# A minibinder against a Lactobacillus SMI1/KNR4 family protein

An aspartate in a target loop marked the binding site, cupped by hydrogen bonds from the binder's backbone at the start of a helix. The target was an SMI1/KNR4 family protein from an unclassified Lactobacillus, and the binder was a 79-residue miniprotein. All structures and effects described here were computed, and none was confirmed by experiment.

Target sequence: MIEFVHLKINPSFDNKYVFAECFFQFGDVVIGDPDVRVLADSLKLSFDDAILRLNHQDNIFCNEENLVNQLSILSEDVLKNTVLPTCIESFDGDIGFFIYYNKQEFLVIKAWGTEDFMFIQMSKADYLKQLEQAVKEL

Starting binder: RRGGRALRMLMAFLAPFFDDEDLRFMRENFSFQQAELILHFAGRYSPDASDEEIEDFVKQYFSDEEIAEALLSILRRAR

This is the structural model for those sequences.
Amino acid sequence: MIEFVHLKINPSFDNKYVFAECFFQFGDVVIGDPDVRVLADSLKLSFDDAILRLNHQDNIFCNEENLVNQLSILSEDVLKNTVLPTCIESFDGDIGFFIYYNKQEFLVIKAWGTEDFMFIQMSKADYLKQLEQAVKEL
Amino acid sequence: RRGGRALRMLMAFLAPFFDDEDLRFMRENFSFQQAELILHFAGRYSPDASDEEIEDFVKQYFSDEEIAEALLSILRRAR
């Protein structure tokens, strides 16, 4: 099980607000911006939305012959298909989808400002569990 | 420098509190974090905020003097 969520929580000086910095790390690849600071409550809502969306998404099946076309199609409607938190600057512009390829689940990611997709073998259940754990900390 | 989509979506939540010109000013001049702070302030205090509460909020979280003066005017009008 890859532990990928990195979360720092920082109260404001006057304790009226709680800020959070968050990113995902998959080996050498970072999804999200570690330098972006947002309100913790906003990040929590964004995670809750991502959890809800993933629980309601249909499975996406790809093979070697259709993979490039499918990734292009999925990228056209990022908000419909993404498994990343949305409506939050932390992950703005990053891409992440789950697909089935060769009978295995893959998280397919592309960091903002990069050109290539990367494939991470990971189950939806493991991904959701880590998002749910992050919500508990927020 | 990120794509700006999150800020554009956040502006929709600010729309009930501010007119179109003020929303455009906010979109052009504020970071996502600054817009979040304004939304929290407006949702919690806007109809009942005193001048002192508005001034304290702006002084605490907005350091650019020209931006801060514009925001004071905007928040006072929104009451």

That aspartate was target Asp92, held by binder Gly4, Arg5 and Ala6 where helix 1 began. Nearby, binder Arg2 formed salt bridges with target Asp33 and Asp94. Binder helix 3 lay across a largely hydrophobic surface made of target Tyr17, Phe19, Val38, Leu39 and Ile88, while Tyr61 in helix 4 reached target Asp14 and Tyr17. Each variant was built on the working design, the best sequence up to that point, and compared with it.

## Helix 3 and the N-terminal loop

The first mutation, p.Gln33Leu, replaced a helix 3 glutamine that rested against target Phe19. It was predicted to help binding and entered the working design. The leucine kept the Phe19 contact and also reached target Arg37, Val38 and Leu39, although binder Ala6 lost touch with target Glu89. A nonpolar side chain probably suited this patch better than an amide, which is costly to remove from water.

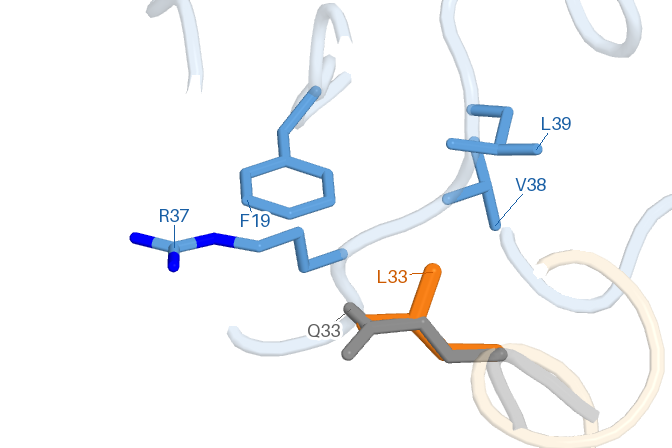
The p.Gln33Leu site, with the old side chain in gray, the new one in orange, and target Phe19, Arg37, Val38 and Leu39 in blue. Each close-up shows one of several predicted models, with close polar atoms joined by dashes; the text counts only contacts that most of the models share.

In p.Glu36Phe/p.Tyr45Glu, both mutations fell in helix 3. Glu36 had lain against target Val38 and Leu39, hydrogen bonding to Ser42 and the Leu39 backbone, while Tyr45 only grazed target Lys16. Introducing the pair sharply lowered predicted affinity, and it was dropped. The binder could no longer be placed reliably. Phenylalanine cannot make the glutamate's hydrogen bonds, a plausible cause, though its effect was not isolated.

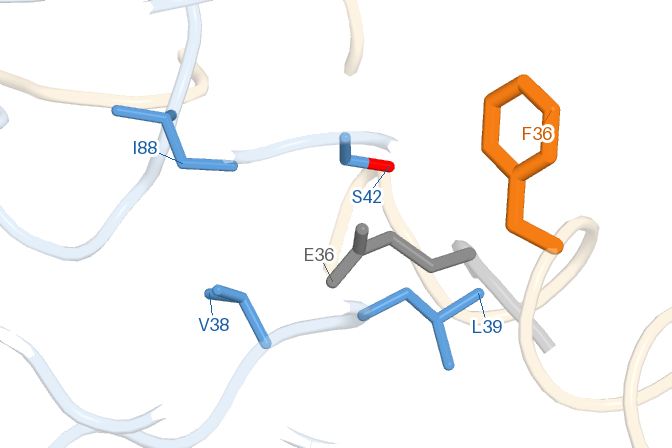
The p.Glu36Phe mutation laid onto the earlier design's pose, near target Val38, Leu39, Ser42 and Ile88.

Variant p.Leu33Val/p.Glu36Asn shortened both the leucine beside target Phe19 and the glutamate bonded to target Leu39 and Ser42. With these mutations, the binder was expected to bind far less tightly, so neither was kept. Val33 fell short of target Leu39, whereas Asn36 preserved the hydrogen bonds but left Val38. Binder Gln60 also lost its hydrogen bond to target Asp14. Thinner packing or the missing negative charge may have been responsible.

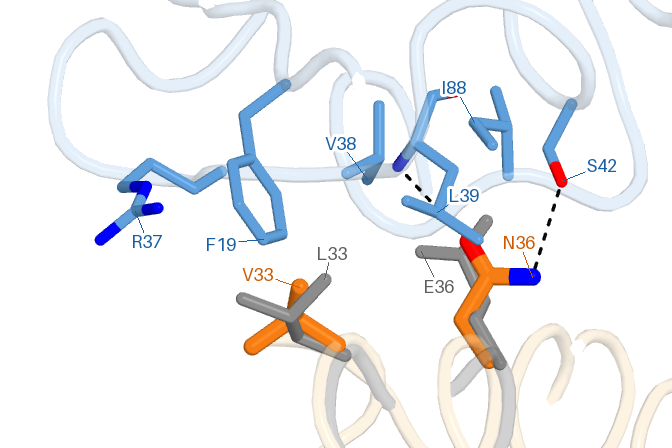
The p.Leu33Val/p.Glu36Asn pair with target Phe19, Arg37, Val38, Leu39 and Ser42.

Next, p.Arg2Leu/p.Glu36Lys removed the loop arginine that paired with target Asp33 and Asp94 and leaned on Trp112, and reversed the charge facing target Ser42. The binder showed a large predicted loss in affinity relative to the working design, which stood. No trustworthy pose emerged. Either mutation could have done the damage, since leucine forms no salt bridges and a lysine side chain cannot accept a backbone hydrogen bond.

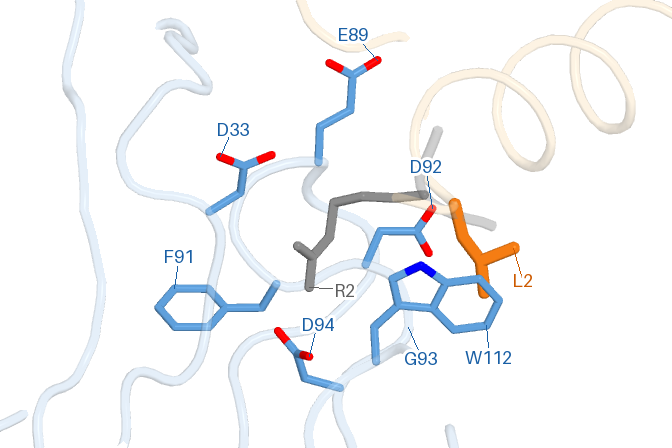
The p.Arg2Leu site among target Asp33, Asp92, Asp94 and Trp112.

The helix 3 pair p.Leu37Val/p.Arg44Glu altered a leucine touching target Tyr17 and an arginine with no stable target contact. It hurt modelled binding and was set aside. Val37 still met Tyr17 and Glu44 found no partner, while binder Arg2 stopped packing against target Asp92. These small shifts did not clearly explain the loss.

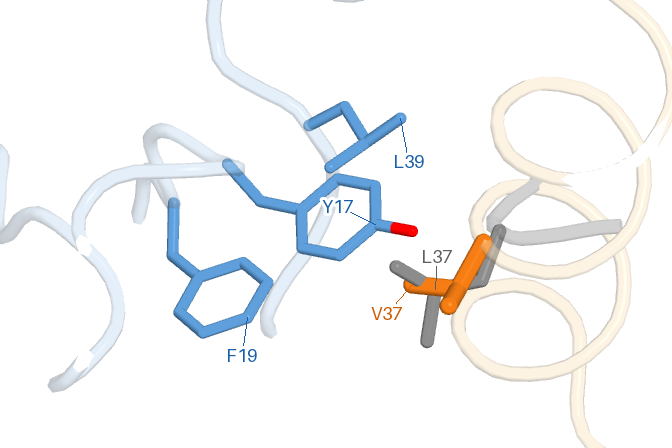
The p.Leu37Val site beside target Tyr17, Phe19 and Leu39.

Variant p.Phe32Tyr/p.Glu36Asp added a hydroxyl to the helix 3 ring seated among target Val38, Ile88 and Glu89, and shortened the acid bonded to target Leu39 and Ser42. Introducing both greatly reduced computed affinity, and the variant was discarded. Its pose was too uncertain to interpret. Two conservative mutations one helical turn apart might have disturbed the fit together, but neither could be blamed individually.

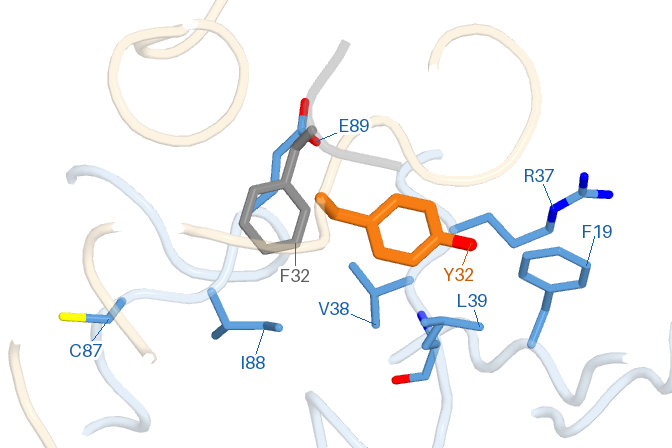
The p.Phe32Tyr site, with target residues including Val38, Ile88 and Glu89.

## Helices 3 and 4 along the target's aromatic patch

In p.Phe32Leu/p.Phe57Trp, the ring against target Val38, Ile88 and Glu89 became aliphatic, and a helix 4 phenylalanine that brushed target Tyr17 grew larger. The binder was expected to bind much more weakly, and the working design was unchanged. There was no dependable pose to inspect. Position 32 may have needed a broad aromatic face, or the tryptophan may have crowded the binder's own helices.

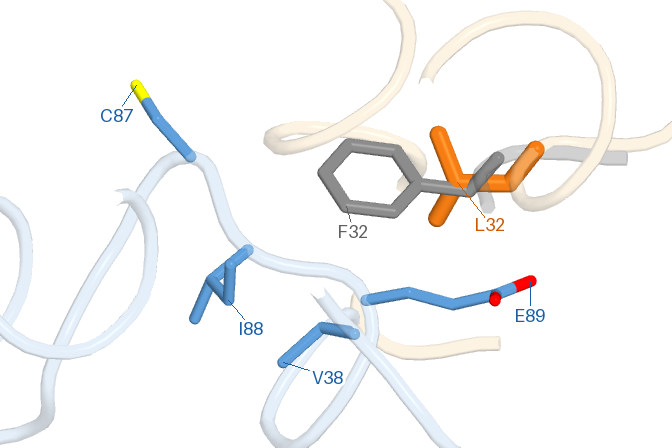
The p.Phe32Leu mutation superimposed on the earlier design's pose, near target Val38, Cys87, Ile88 and Glu89.

Variant p.Leu33Phe/p.Gln60Val changed the leucine spanning target Phe19, Arg37, Val38 and Leu39, along with a helix 4 glutamine that touched target Phe13 and hydrogen bonded to Asp14. Predicted affinity fell far below that of the working design, and both mutations were left behind. Phe33 reached only Phe19 and Arg37. Val60 stayed against Phe13 without the hydrogen bond. The rigid ring seemed to follow this surface less well than leucine.

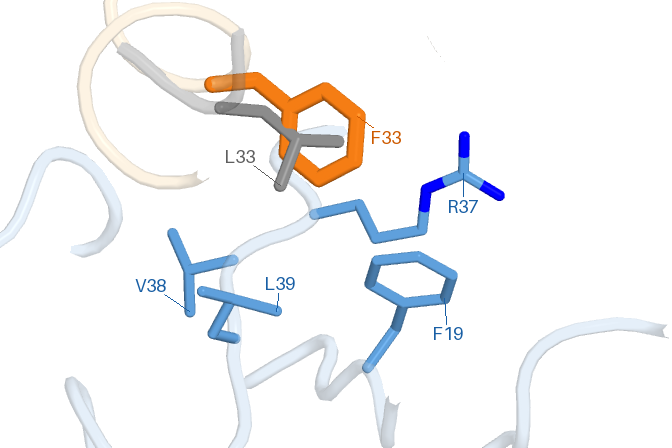
The p.Leu33Phe site facing target Phe19, Arg37, Val38 and Leu39.

The pair p.Leu37Phe/p.Gln60Arg replaced the leucine on target Tyr17 and the same glutamine beside target Phe13 and Asp14. It badly hurt predicted binding and was not retained. Phe37 traded Tyr17 for target Phe19 and Leu39, and Arg60 only skimmed the glutamine's former partners. Binder Leu33 lost target Phe19 and Arg37, suggesting that the new ring competed with its neighbor for space.

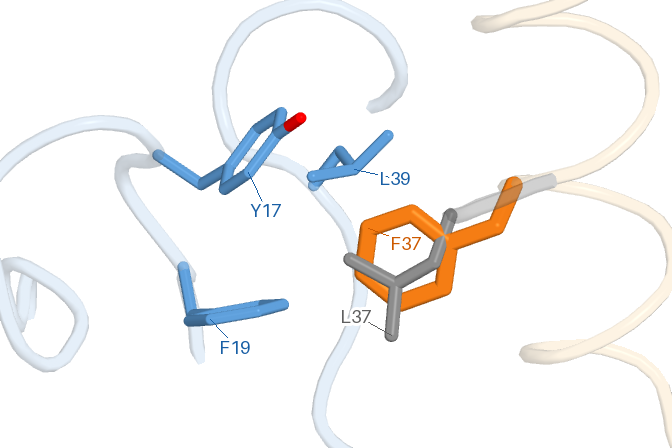
The p.Leu37Phe site with target Tyr17, Phe19 and Leu39.

Then p.Leu33Phe was tested alone, again replacing the leucine that bridged target Phe19 and the Arg37 to Leu39 stretch. Introducing it lowered modelled affinity, so leucine stayed. The ring touched Phe19, Arg37 and Val38 but missed Leu39, and binder Gln60 lost its bond to target Asp14. Since both side chains are hydrophobic, shape probably made the difference.

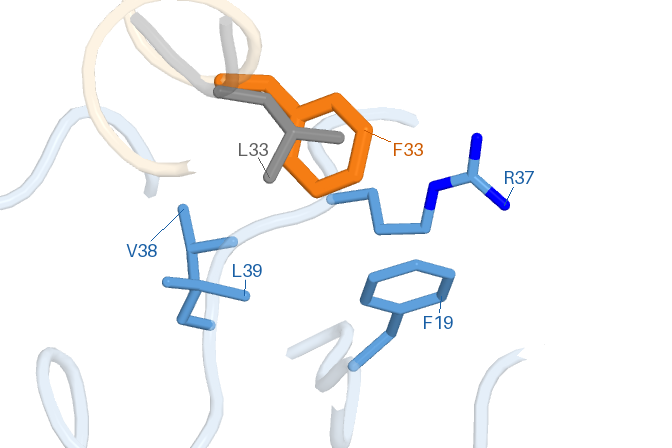
The single mutation p.Leu33Phe beside target Phe19, Arg37, Val38 and Leu39.

## Helix 1 and the polar contacts of helices 3 and 4

Mutation p.Ala6Lys lengthened a helix 1 alanine tucked against target Cys87, Ile88 and Asp92, its backbone bonded to that aspartate. With lysine there, the binder was expected to bind far less tightly, and alanine was kept. The complex had no convincing arrangement. The snug site most likely lacked room for a long, charged side chain, despite the acidic residues nearby.

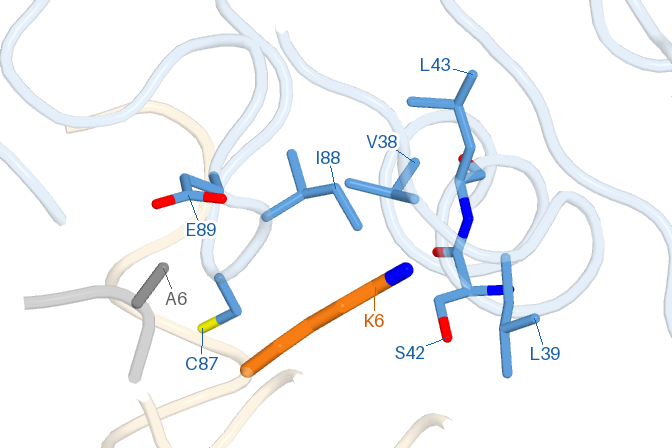
The p.Ala6Lys mutation overlaid on the earlier design's pose, with target residues including Cys87, Ile88 and Glu89.

Variant p.Glu36Asp/p.Gln60Glu shortened the acid bonded to target Leu39 and Ser42 and put a negative charge in place of the amide bonded to target Asp14. The binder showed a predicted gain in affinity, and this became the working design. Asp36 kept the Ser42 bond and Leu39 packing but gave up Val38 and the backbone bond. Glu60 made no lasting target contact. Binder Leu37 gained target Leu39, while His40 left target Tyr17. The contacts did not readily explain the gain, and the contrast with p.Phe32Tyr/p.Glu36Asp suggested that the aspartate's effect depended on its company.

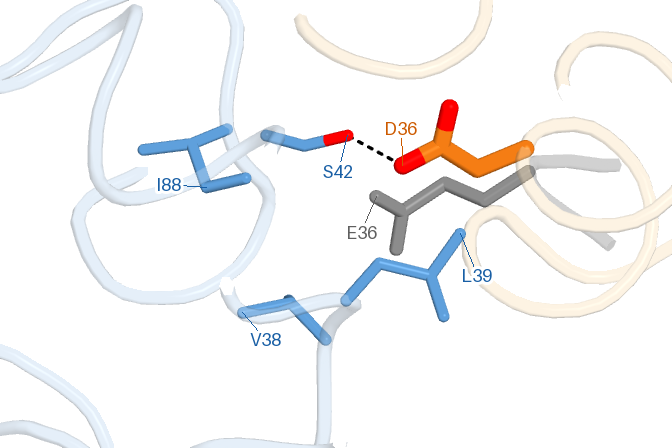
The p.Glu36Asp site near target Val38, Leu39, Ser42 and Ile88.

The pair p.Arg5Ile/p.Leu37Trp changed a helix 1 arginine that held target Asp92 through its backbone, and the leucine now lying on target Tyr17 and Leu39. It severely hurt computed binding and was dropped. Ile5 kept the backbone bond and reached target Leu79, and Trp37 added target Phe19. However, binder Leu33 lost target Arg37, and binder Arg2 lost target Gly32. As with phenylalanine, bulk at position 37 may have displaced neighboring contacts.

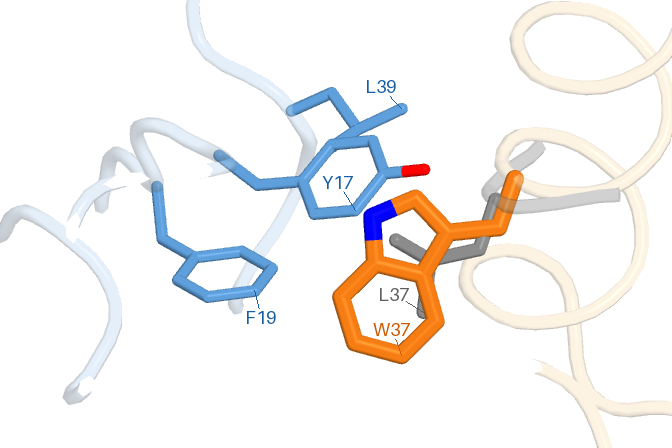
The p.Leu37Trp site against target Tyr17, Phe19 and Leu39.

Variant p.Arg5Leu/p.Phe57Ser replaced the same arginine at target Asp92, together with the helix 4 phenylalanine that by then rested on target Tyr17. Introducing them cut predicted affinity steeply, and neither was carried forward. Leu5 retained the backbone bond and met target Leu79. Ser57 only grazed target Lys16, while binder Phe41 came against Tyr17. Losing the ring may have loosened the packing there, although both variants lacking Arg5 also removed a positive charge near an acidic target loop.

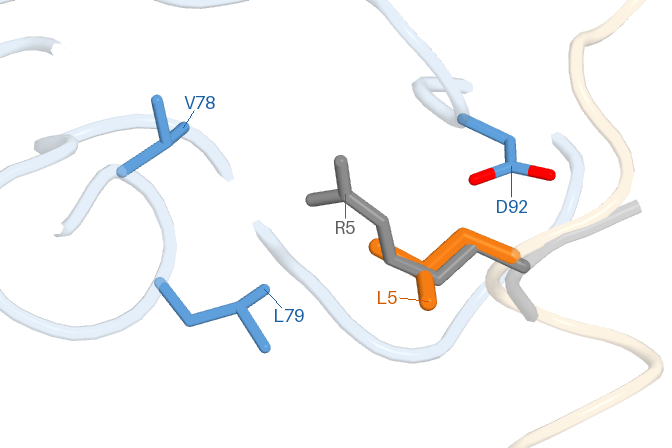
The p.Arg5Leu site with target Val78, Leu79 and Asp92.

## The ends of helix 3 and the interface rim

In p.Tyr45His/p.Pro47Gly, the tyrosine late in helix 3 had made only glancing contact with target Tyr17, and the proline in the following loop had no regular target partner. With both replaced, the binder was expected to bind more tightly, and they joined the working design. Neither new residue engaged the target steadily, but binder Leu37 gained target Phe19 and binder Arg44 settled against target Tyr17. The benefit was probably indirect, perhaps from a more flexible loop letting helix 3 adjust.

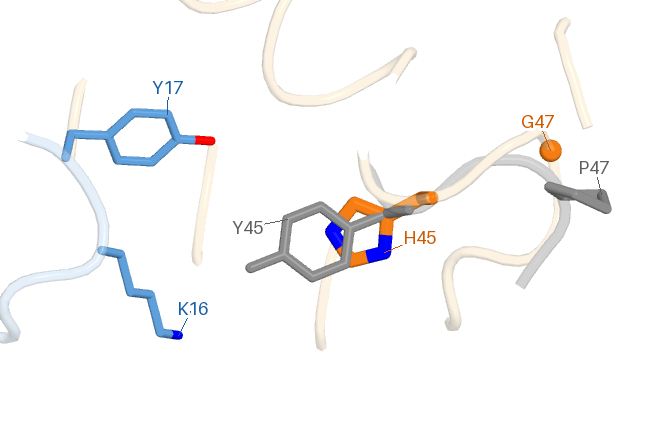
The p.Tyr45His/p.Pro47Gly pair, shown with target Lys16 and Tyr17.

Variant p.Leu10Val/p.Phe32Tyr/p.Ile67Asn changed a helix 1 leucine that brushed target Cys87, the ring among target Val38, Ile88 and Glu89, and a helix 5 isoleucine with no persistent target contact. The binder showed a predicted gain in affinity over the working design, and all three were adopted. Tyr32 kept the phenylalanine's partners, while Val10 and Asn67 had no stable ones. Binder Ala6 shifted its packing from target Asp92 to Glu89. The contacts did not single out a cause. Tyr32 and Asp36, which had earlier fared poorly together, were accommodated in this altered background.

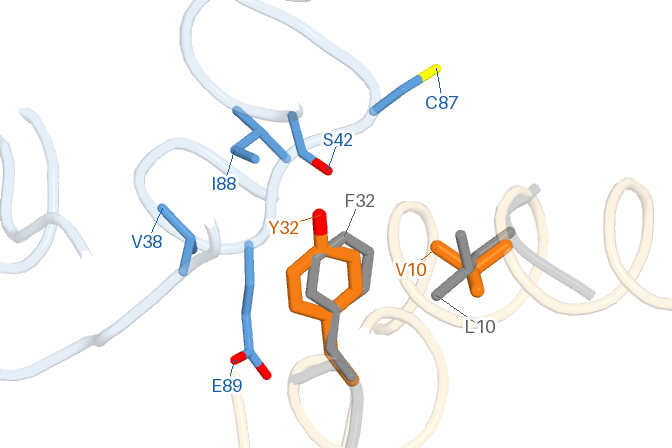
The p.Phe32Tyr and p.Leu10Val sites with target Val38, Ser42, Cys87, Ile88 and Glu89.

## The whole interface

That last variant was the best overall, with predicted binding far better than at the start. It carried p.Leu10Val/p.Phe32Tyr/p.Gln33Leu/p.Glu36Asp/p.Tyr45His/p.Pro47Gly/p.Gln60Glu/p.Ile67Asn.

Final binder: RRGGRALRMVMAFLAPFFDDEDLRFMRENFSYLQADLILHFAGRHSGDASDEEIEDFVKEYFSDEENAEALLSILRRAR

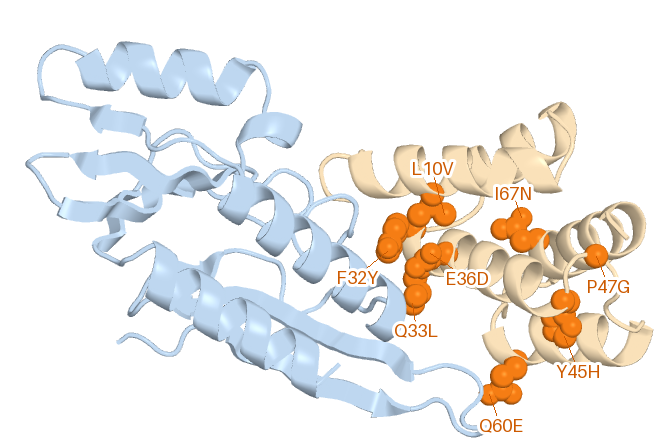
The final complex, with the target in pale blue, the binder in pale orange, and side chains that differ from the start as orange spheres.

At the binder's N terminus, the predictions favored a small residue at position 6, where the backbone of residues 4 to 6 gripped target Asp92. The best designs also kept Arg2, paired with target Asp33 and Asp94, and Arg5, though neither was mutated alone.

Along helix 3, they favored an aromatic ring at 32 against target Val38 and Ile88, leucines at 33 and 37 around target Phe19, and an acid at 36 bonded to target Ser42. Binder His40, Arg44, Phe57 and Tyr61 completed this face, the last three gathering around target Tyr17. His40 and Tyr61 were never varied.

The predictions disfavored lysine at 6 and phenylalanine at 33, each tested alone. Combined mutations also argued, less directly, against valine at 33 or 37, aromatic bulk at 37, a nonacidic residue at 36, and loss of the rings at 32 or 57. Tyrosine at 32 with aspartate at 36 was favored only alongside other mutations at the rim of the interface and beyond.